Mutating a minibinder against an NfeD-like C-terminal domain

The target is an NfeD-like C-terminal, partner-binding domain: MHSDLSPSGRTGVLLVGTRGQRGPGEVLIRIRGGLETFLAWSDTELPKGTTVLVVDTRGRRTVDVVAWDASEPTS

The starting design is a 94-residue minibinder: SNMTNAEKKAEVKRLSKEMIKDLKILLKNAKKAKPEEYEYVAIQAVLIKHIAKKIKGGEKYRKMAKVLAEIKRLLFLQDVKGLRKALKKIEKLV

Modelled complex:
């Protein structure tokens, strides 16, 4: 698992939906003792309100996310 | 993250060994395991799957990704019997 400074491995909620490769959304994550927003990219479109898991970082407050639920066996 | 193909393979192996260890501990204590303990291992599974899907030239890693998705689902369901079977599958691939 990543350090407490890394967003990877943390869950969050999309404040702005993602558009797949067409554009990022925004995810709210509890990190560093507070709440921070990151730009969020995902392979598929994920709507606002989706719970997501951060799977990688791109730097400059940008992360890669996947949907975080039992209904998506490959996410 | 900009890992080479070889670095991705090494990282998958390292993280999979950690996940297998944690999953074995979880299953040994399944009656007392809290939902958070299942979720922690499910996060491990998805992180490994994400890396494995990016590895080029490996049917093994495609199989690993499928088994890791199964493990994540079974952890969400807290399906102990299913997890014991899936543990054997992932051990053969690591």
């Amino acid at each position: 698992m990543h350090s407490d400074l890394s967003p990877s491995g943390r869950t969050g909620v999309l404040l702005v939906g993602t558009r797949g490769q067409r554009g990022p959304g925004e995810v709210l994550i509890r990190i560093r003792g507070g709440l921070e927003t990151f730009l969020a990219w995902s392979d598929t479109e994920l709507p606002k309100g989706t719970t997501v898991l951060v799977v990688d970082t791109r730097g400059r407050r940008t992360v890669d996310v996947v949907a975080w639920d039992a209904s998506e066996p490959t996410s | 993250s900009n890992m080479t193909n070889a670095e991705k393979k090494a990282e998958v192996k390292r993280l999979s060994k950690e996940m297998i260890k944690d999953l074995k501990i979880l299953l040994k204590n399944a009656k007392k395991a809290k939902p958070e303990e299942y979720e922690y291992v499910a996060i491990q599974a998805v992180l490994i799957k994400h890396i494995a899907k990016k590895i080029k030239g490996g049917e093994k890693y495609r199989k690993m990704a499928k088994v890791l998705a199964e493990i994540k689902r079974l952890l969400f369901l807290q399906d102990v019997k299913g997890l014991r079977k899936a543990l054997k599958k992932i051990e053969k691939l690591v």

The site combines a largely nonpolar patch on the target's strands (G9, L53, V55) with its C-terminal tail, from W68 to S75. Binder helix 2 lies across the patch, while helix 3 meets the tail. All structures and binding effects described here are computed predictions, not measurements. Each mutant is compared with the parent sequence, meaning the best design so far.

The first mutant, R73K in helix 3, leaves predicted binding about the same. R73 has no steady contact with the target, whereas the lysine rests against target P73. The positive charge is preserved, and the added contact brings no clear benefit.

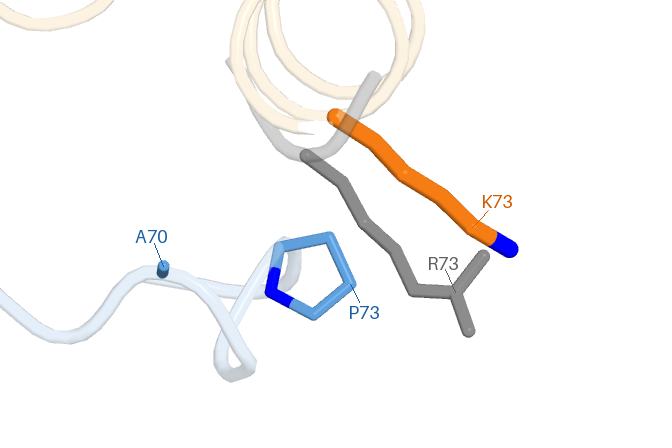
R73K near target A70 and P73, with the old side chain in gray, the new one in orange and target residues in blue. Only one of the repeated predictions is pictured each time, with dashes for its possible hydrogen bonds; the text follows the consensus of the predictions, so the two can differ.

E18Q, in helix 1, is neutral in silico. The glutamate only grazes target M1, and the uncharged glutamine makes no lasting contact. Elsewhere, binder K49 loses its hydrogen bond to the backbone of target S75, at no evident cost.

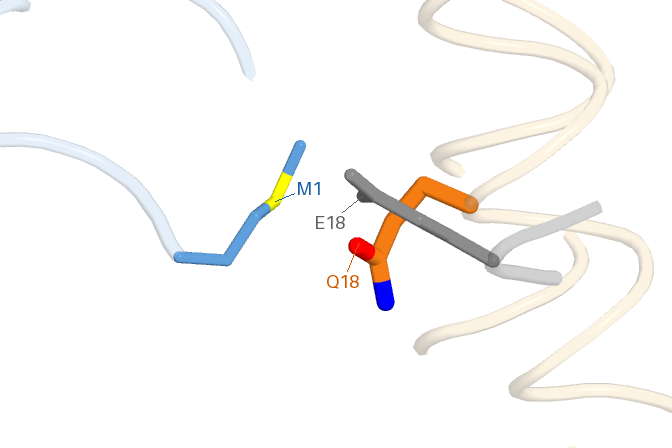
E18Q beside target M1.

Together, S1N, I43L and K72V give a large predicted loss. In the parent, S1 makes a backbone hydrogen bond with target T57, I43 in helix 2 sits on G9, L53 and W68, and K72 in helix 3 lies against W68 while hydrogen bonding to the backbone of D69 and E72. The mutant cannot be placed reliably on the target. Valine's side chain cannot donate those bonds, but any of the three mutations could be responsible.

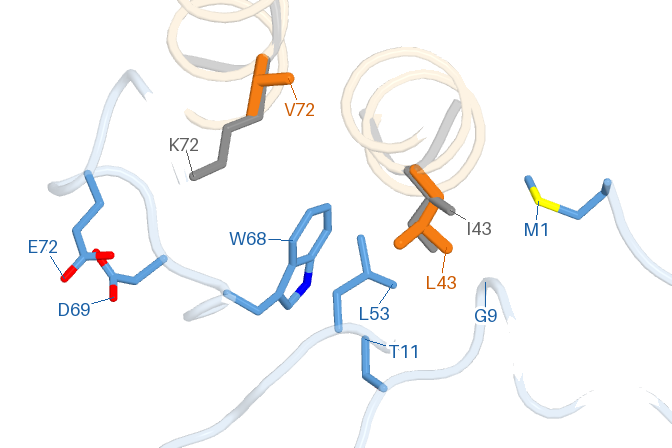
I43L and K72V laid onto the parent's pose, near target G9, L53, W68, D69 and E72.

The combination of S1G, Y40F and I43L is a much poorer predicted binder. Y40, in helix 2, leans on target M1 in the parent, and phenylalanine removes its hydroxyl. Again the binding position is uncertain. Both this mutant and the previous one replace S1 and carry I43L, so suspicion falls on both positions without settling on either.

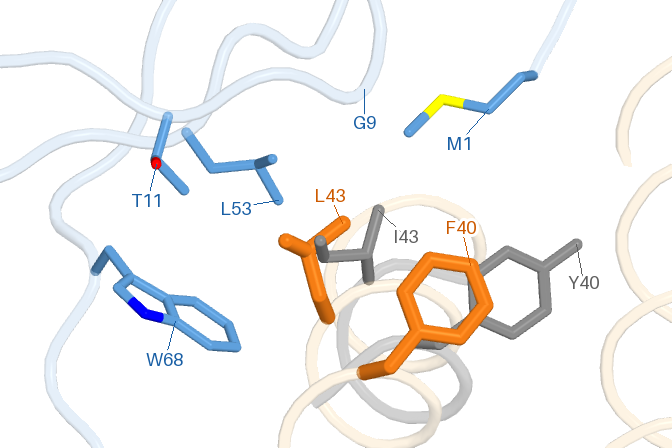
I43L and Y40F with target M1, G9, T11, L53 and W68.

K49R in helix 2, paired with E70K in helix 3, produces a large predicted gain. Arginine keeps the hydrogen bond to the target's S75 backbone and also lies against P73, a role that suits its long chain and flat guanidinium group. Binder position 70 goes from no steady contact to brushing target E72, and its charge reversal may suit the acidic tail. Binder K72 gains a bond to the S71 backbone, although the S1 bond to T57, the E39 bond to W68 and K72's packing on W68 are lost. The pair shares the credit, and this mutant becomes the parent sequence.

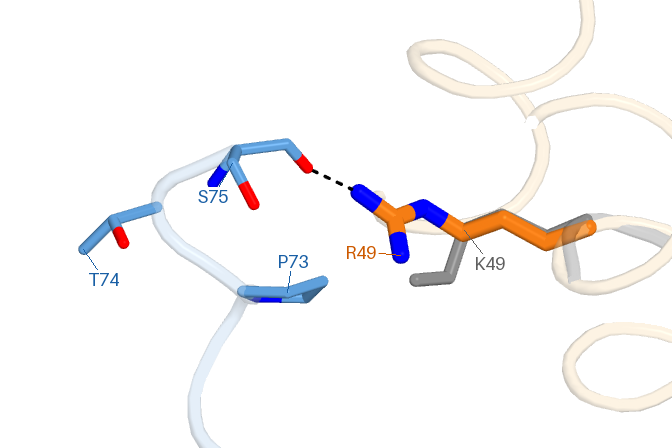
K49R alongside target P73, T74 and S75.

R49N is expected to hurt. Asparagine hardly reaches target P73 and no longer bonds to S75. Holding this end of the tail probably takes a longer side chain, so arginine stays.

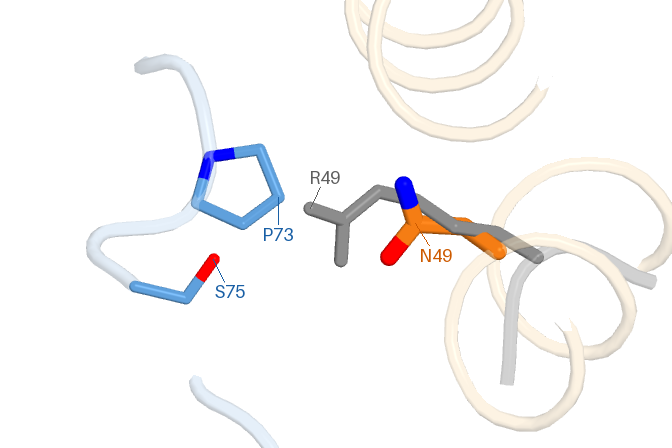
R49N with target P73 and S75.

With E39I, in helix 2, the design underperforms badly in silico. Glutamate and isoleucine alike only skim target W68, while binder A42 loses its contact with that ring. In this pose the new hydrophobic side chain finds little to cover, though the contacts hardly explain so large a drop.

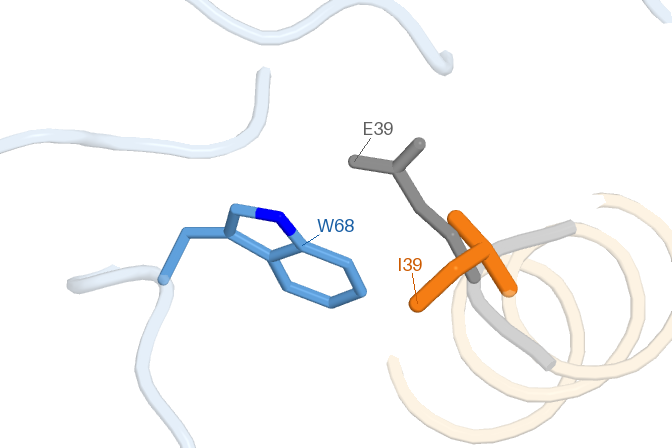
E39I next to target W68.

Combining E39I with L47K and H50R, all in helix 2, yields a predicted gain. The binder shifts, and I39 now nestles against target G9, L53 and W68. L47 and H50 both rested on V55, but K47 only lightly touches V55 and D56, and R50 forms a salt bridge with D43. Binder I43 leaves G9 and W68 for V55, while V46 moves from L53 to V55 and V66.

The same isoleucine that was expected to hurt alone is thus part of a favorable set. Plausibly the two basic residues encourage a pose that gives it a nonpolar surface to cover. All three mutations pass into the parent sequence.

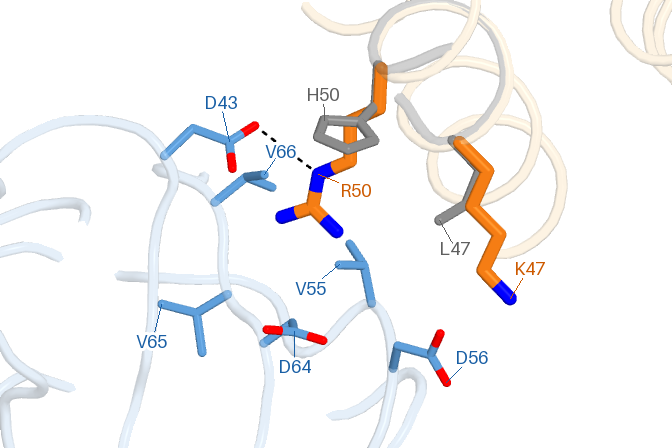
H50R and L47K, with the old binder laid onto the new pose, near target D43, V55, D56 and D64.

A42L with V46T, both in helix 2, is expected to hurt severely. The parent's A42 fits against target W68, and V46 covers V55 and V66. No dependable pose emerges for the mutant. Leucine may crowd the tryptophan, or threonine may put a hydroxyl on a greasy surface, and the two effects cannot be separated.

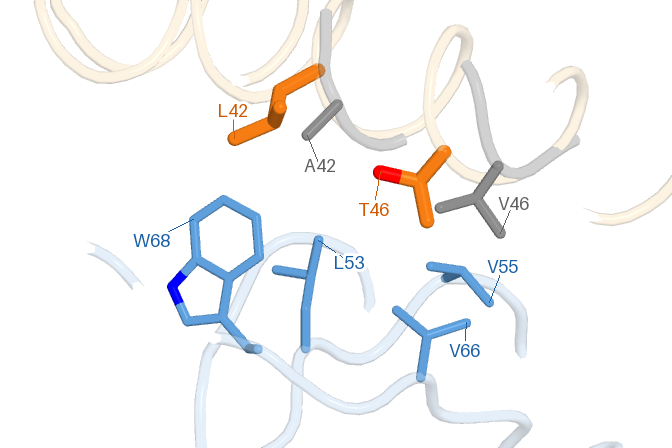
V46T and A42L facing target L53, V55, V66 and W68.

A large predicted loss follows from K47P, R49K and K53F, all in helix 2. In the parent, K47 is near target V55 and D56, R49 lies on P73, and both R49 and K53 hydrogen bond to the S75 backbone. The mutant's placement is unresolved. Proline tends to break helices and phenylalanine cannot replace lysine's bond, so these are likelier causes than the return to lysine at 49.

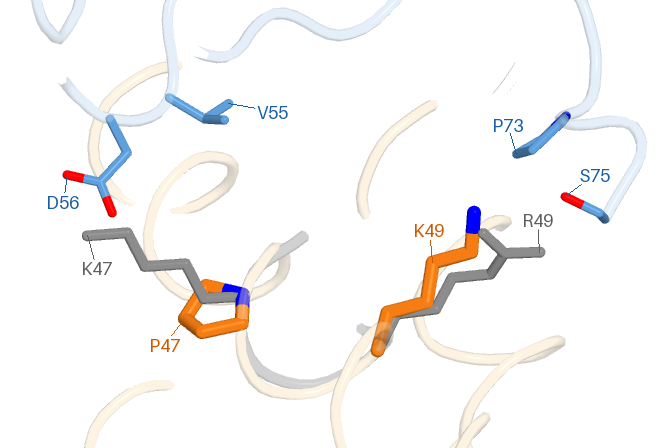
R49K and K47P laid onto the parent's pose, with target V55, D56, P73 and S75.

L75Q, in helix 3, makes a far poorer predicted binder. The leucine has only a glancing contact with target W68, yet the mutant has no trustworthy pose. The interface contacts do not explain this, and the leucine may instead support the binder's own fold.

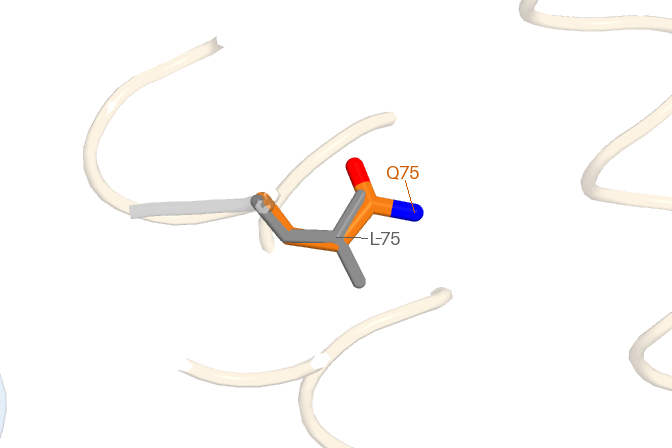
L75Q laid onto the parent's pose, with no target residue close enough to be drawn.

The mutant carrying R49I, A69L and K72D falls far below the parent in silico. Binder R49 and A69, the latter in helix 3, both touch target P73, while K72 lies on V66 and W68 and bonds to the A67 backbone. The mutant gives no credible complex. It removes two hydrogen bond donors, adds bulk beside P73 and brings a negative charge toward an acidic tail, any of which could matter.

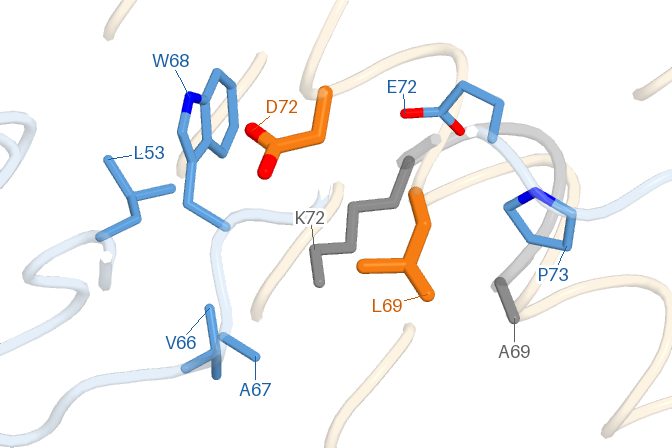
K72D and A69L near target V66, A67, W68, E72 and P73.

I39L plus K72L brings a steep predicted loss. Leucine at 39 keeps target L53 and W68 but loses G9. Leucine at 72 scarcely meets W68, giving up both V66 and the bond to A67. The change at 72 removes more contacts, but it is not tested alone.

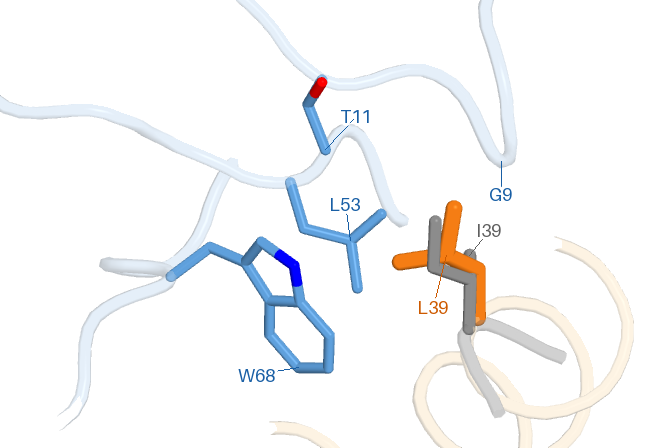
I39L with target G9, T11, L53 and W68.

K72R with F76Y, both in helix 3, makes little predicted difference. Arginine reproduces lysine's contacts with target V66, W68 and the A67 backbone, and tyrosine covers W68, D69 and A70 just as phenylalanine does. Binder R73 also picks up target E72. A long basic residue and an aromatic ring appear to be enough for these roles, and the parent is retained.

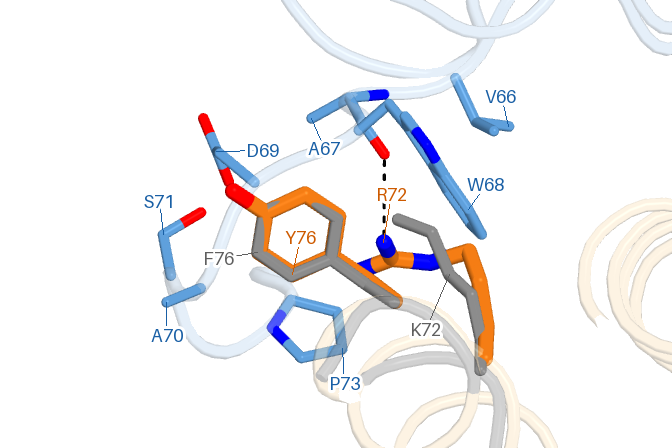
K72R and F76Y along the target stretch from V66 to S71, with P73.

I43A, in helix 2, outperforms the parent in silico. The isoleucine sits on target V55, whereas alanine contacts L53. Binder I39 trades G9 and L53 for R10 and T11, and Y40 gains target H2. The smaller side chain may let the helix settle more comfortably onto the strands. This mutant becomes the parent sequence.

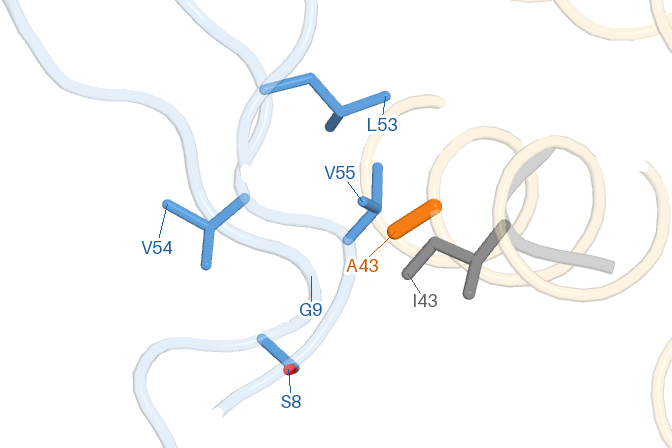
I43A among target S8, G9, L53, V54 and V55.

K72N leads to a predicted loss. In this parent, lysine bonds to the backbone of target A67, D69 and S71, lies against W68 and P73, and forms a salt bridge with D69. Asparagine merely brushes L53 and W68, and binder R50 also loses its packing against D64. A short, neutral side chain apparently cannot gather the tail in the same way.

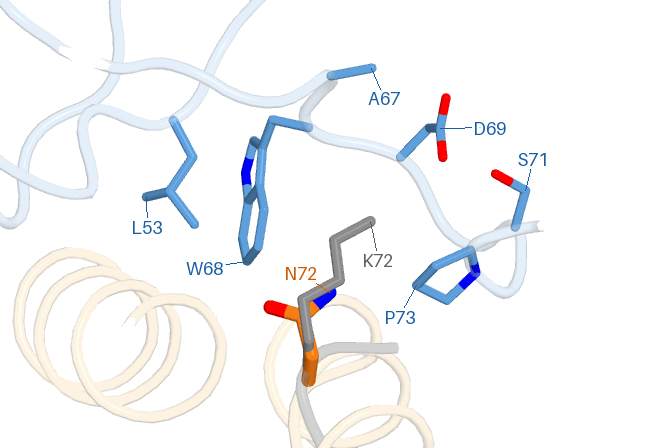
K72N with target L53, A67, W68, D69, S71 and P73.

The best design carries E39I, I43A, L47K, K49R, H50R and E70K. It is a far better predicted binder than the starting design, and its interface is modelled with confidence.

Its sequence is: SNMTNAEKKAEVKRLSKEMIKDLKILLKNAKKAKPEEYIYVAAQAVKIRRIAKKIKGGEKYRKMAKVLAKIKRLLFLQDVKGLRKALKKIEKLV

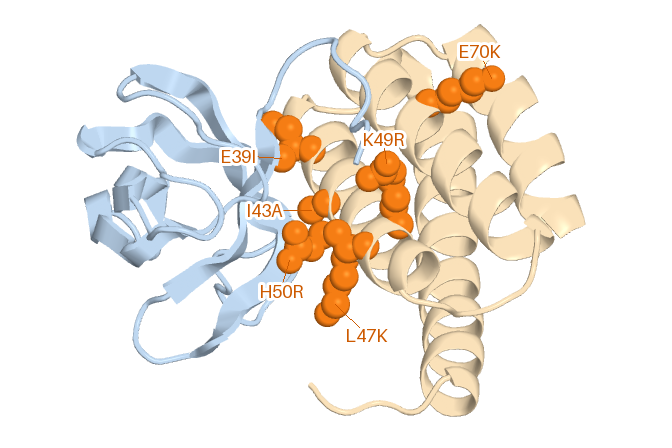
The whole final complex, with the target in pale blue, the binder in pale orange and side chains that differ from the start as orange spheres.

The predictions favor a compact nonpolar center on helix 2. Binder I39 covers target R10, T11 and W68, small alanines at 42 and 43 meet W68 and L53, and V46 covers V55 and V66. An aromatic residue at 76 lies along W68 to A70. Basic residues suit the acidic edge, where K47 pairs with target D56 and R50 with D43 and D64, despite the nearby like charge of R58. The tail favors long, positive hydrogen bond donors, with R49 and K53 holding its end, and K72 and R73 its middle.

The predictions argue against asparagine at 49 or 72, glutamine in place of L75, and isoleucine at 39 without its accompanying mutations at 47 and 50. On evidence from combined mutations only, they also discourage extra bulk at 42 or 69, a polar residue at 46, proline within helix 2, and nonpolar or acidic residues at 72.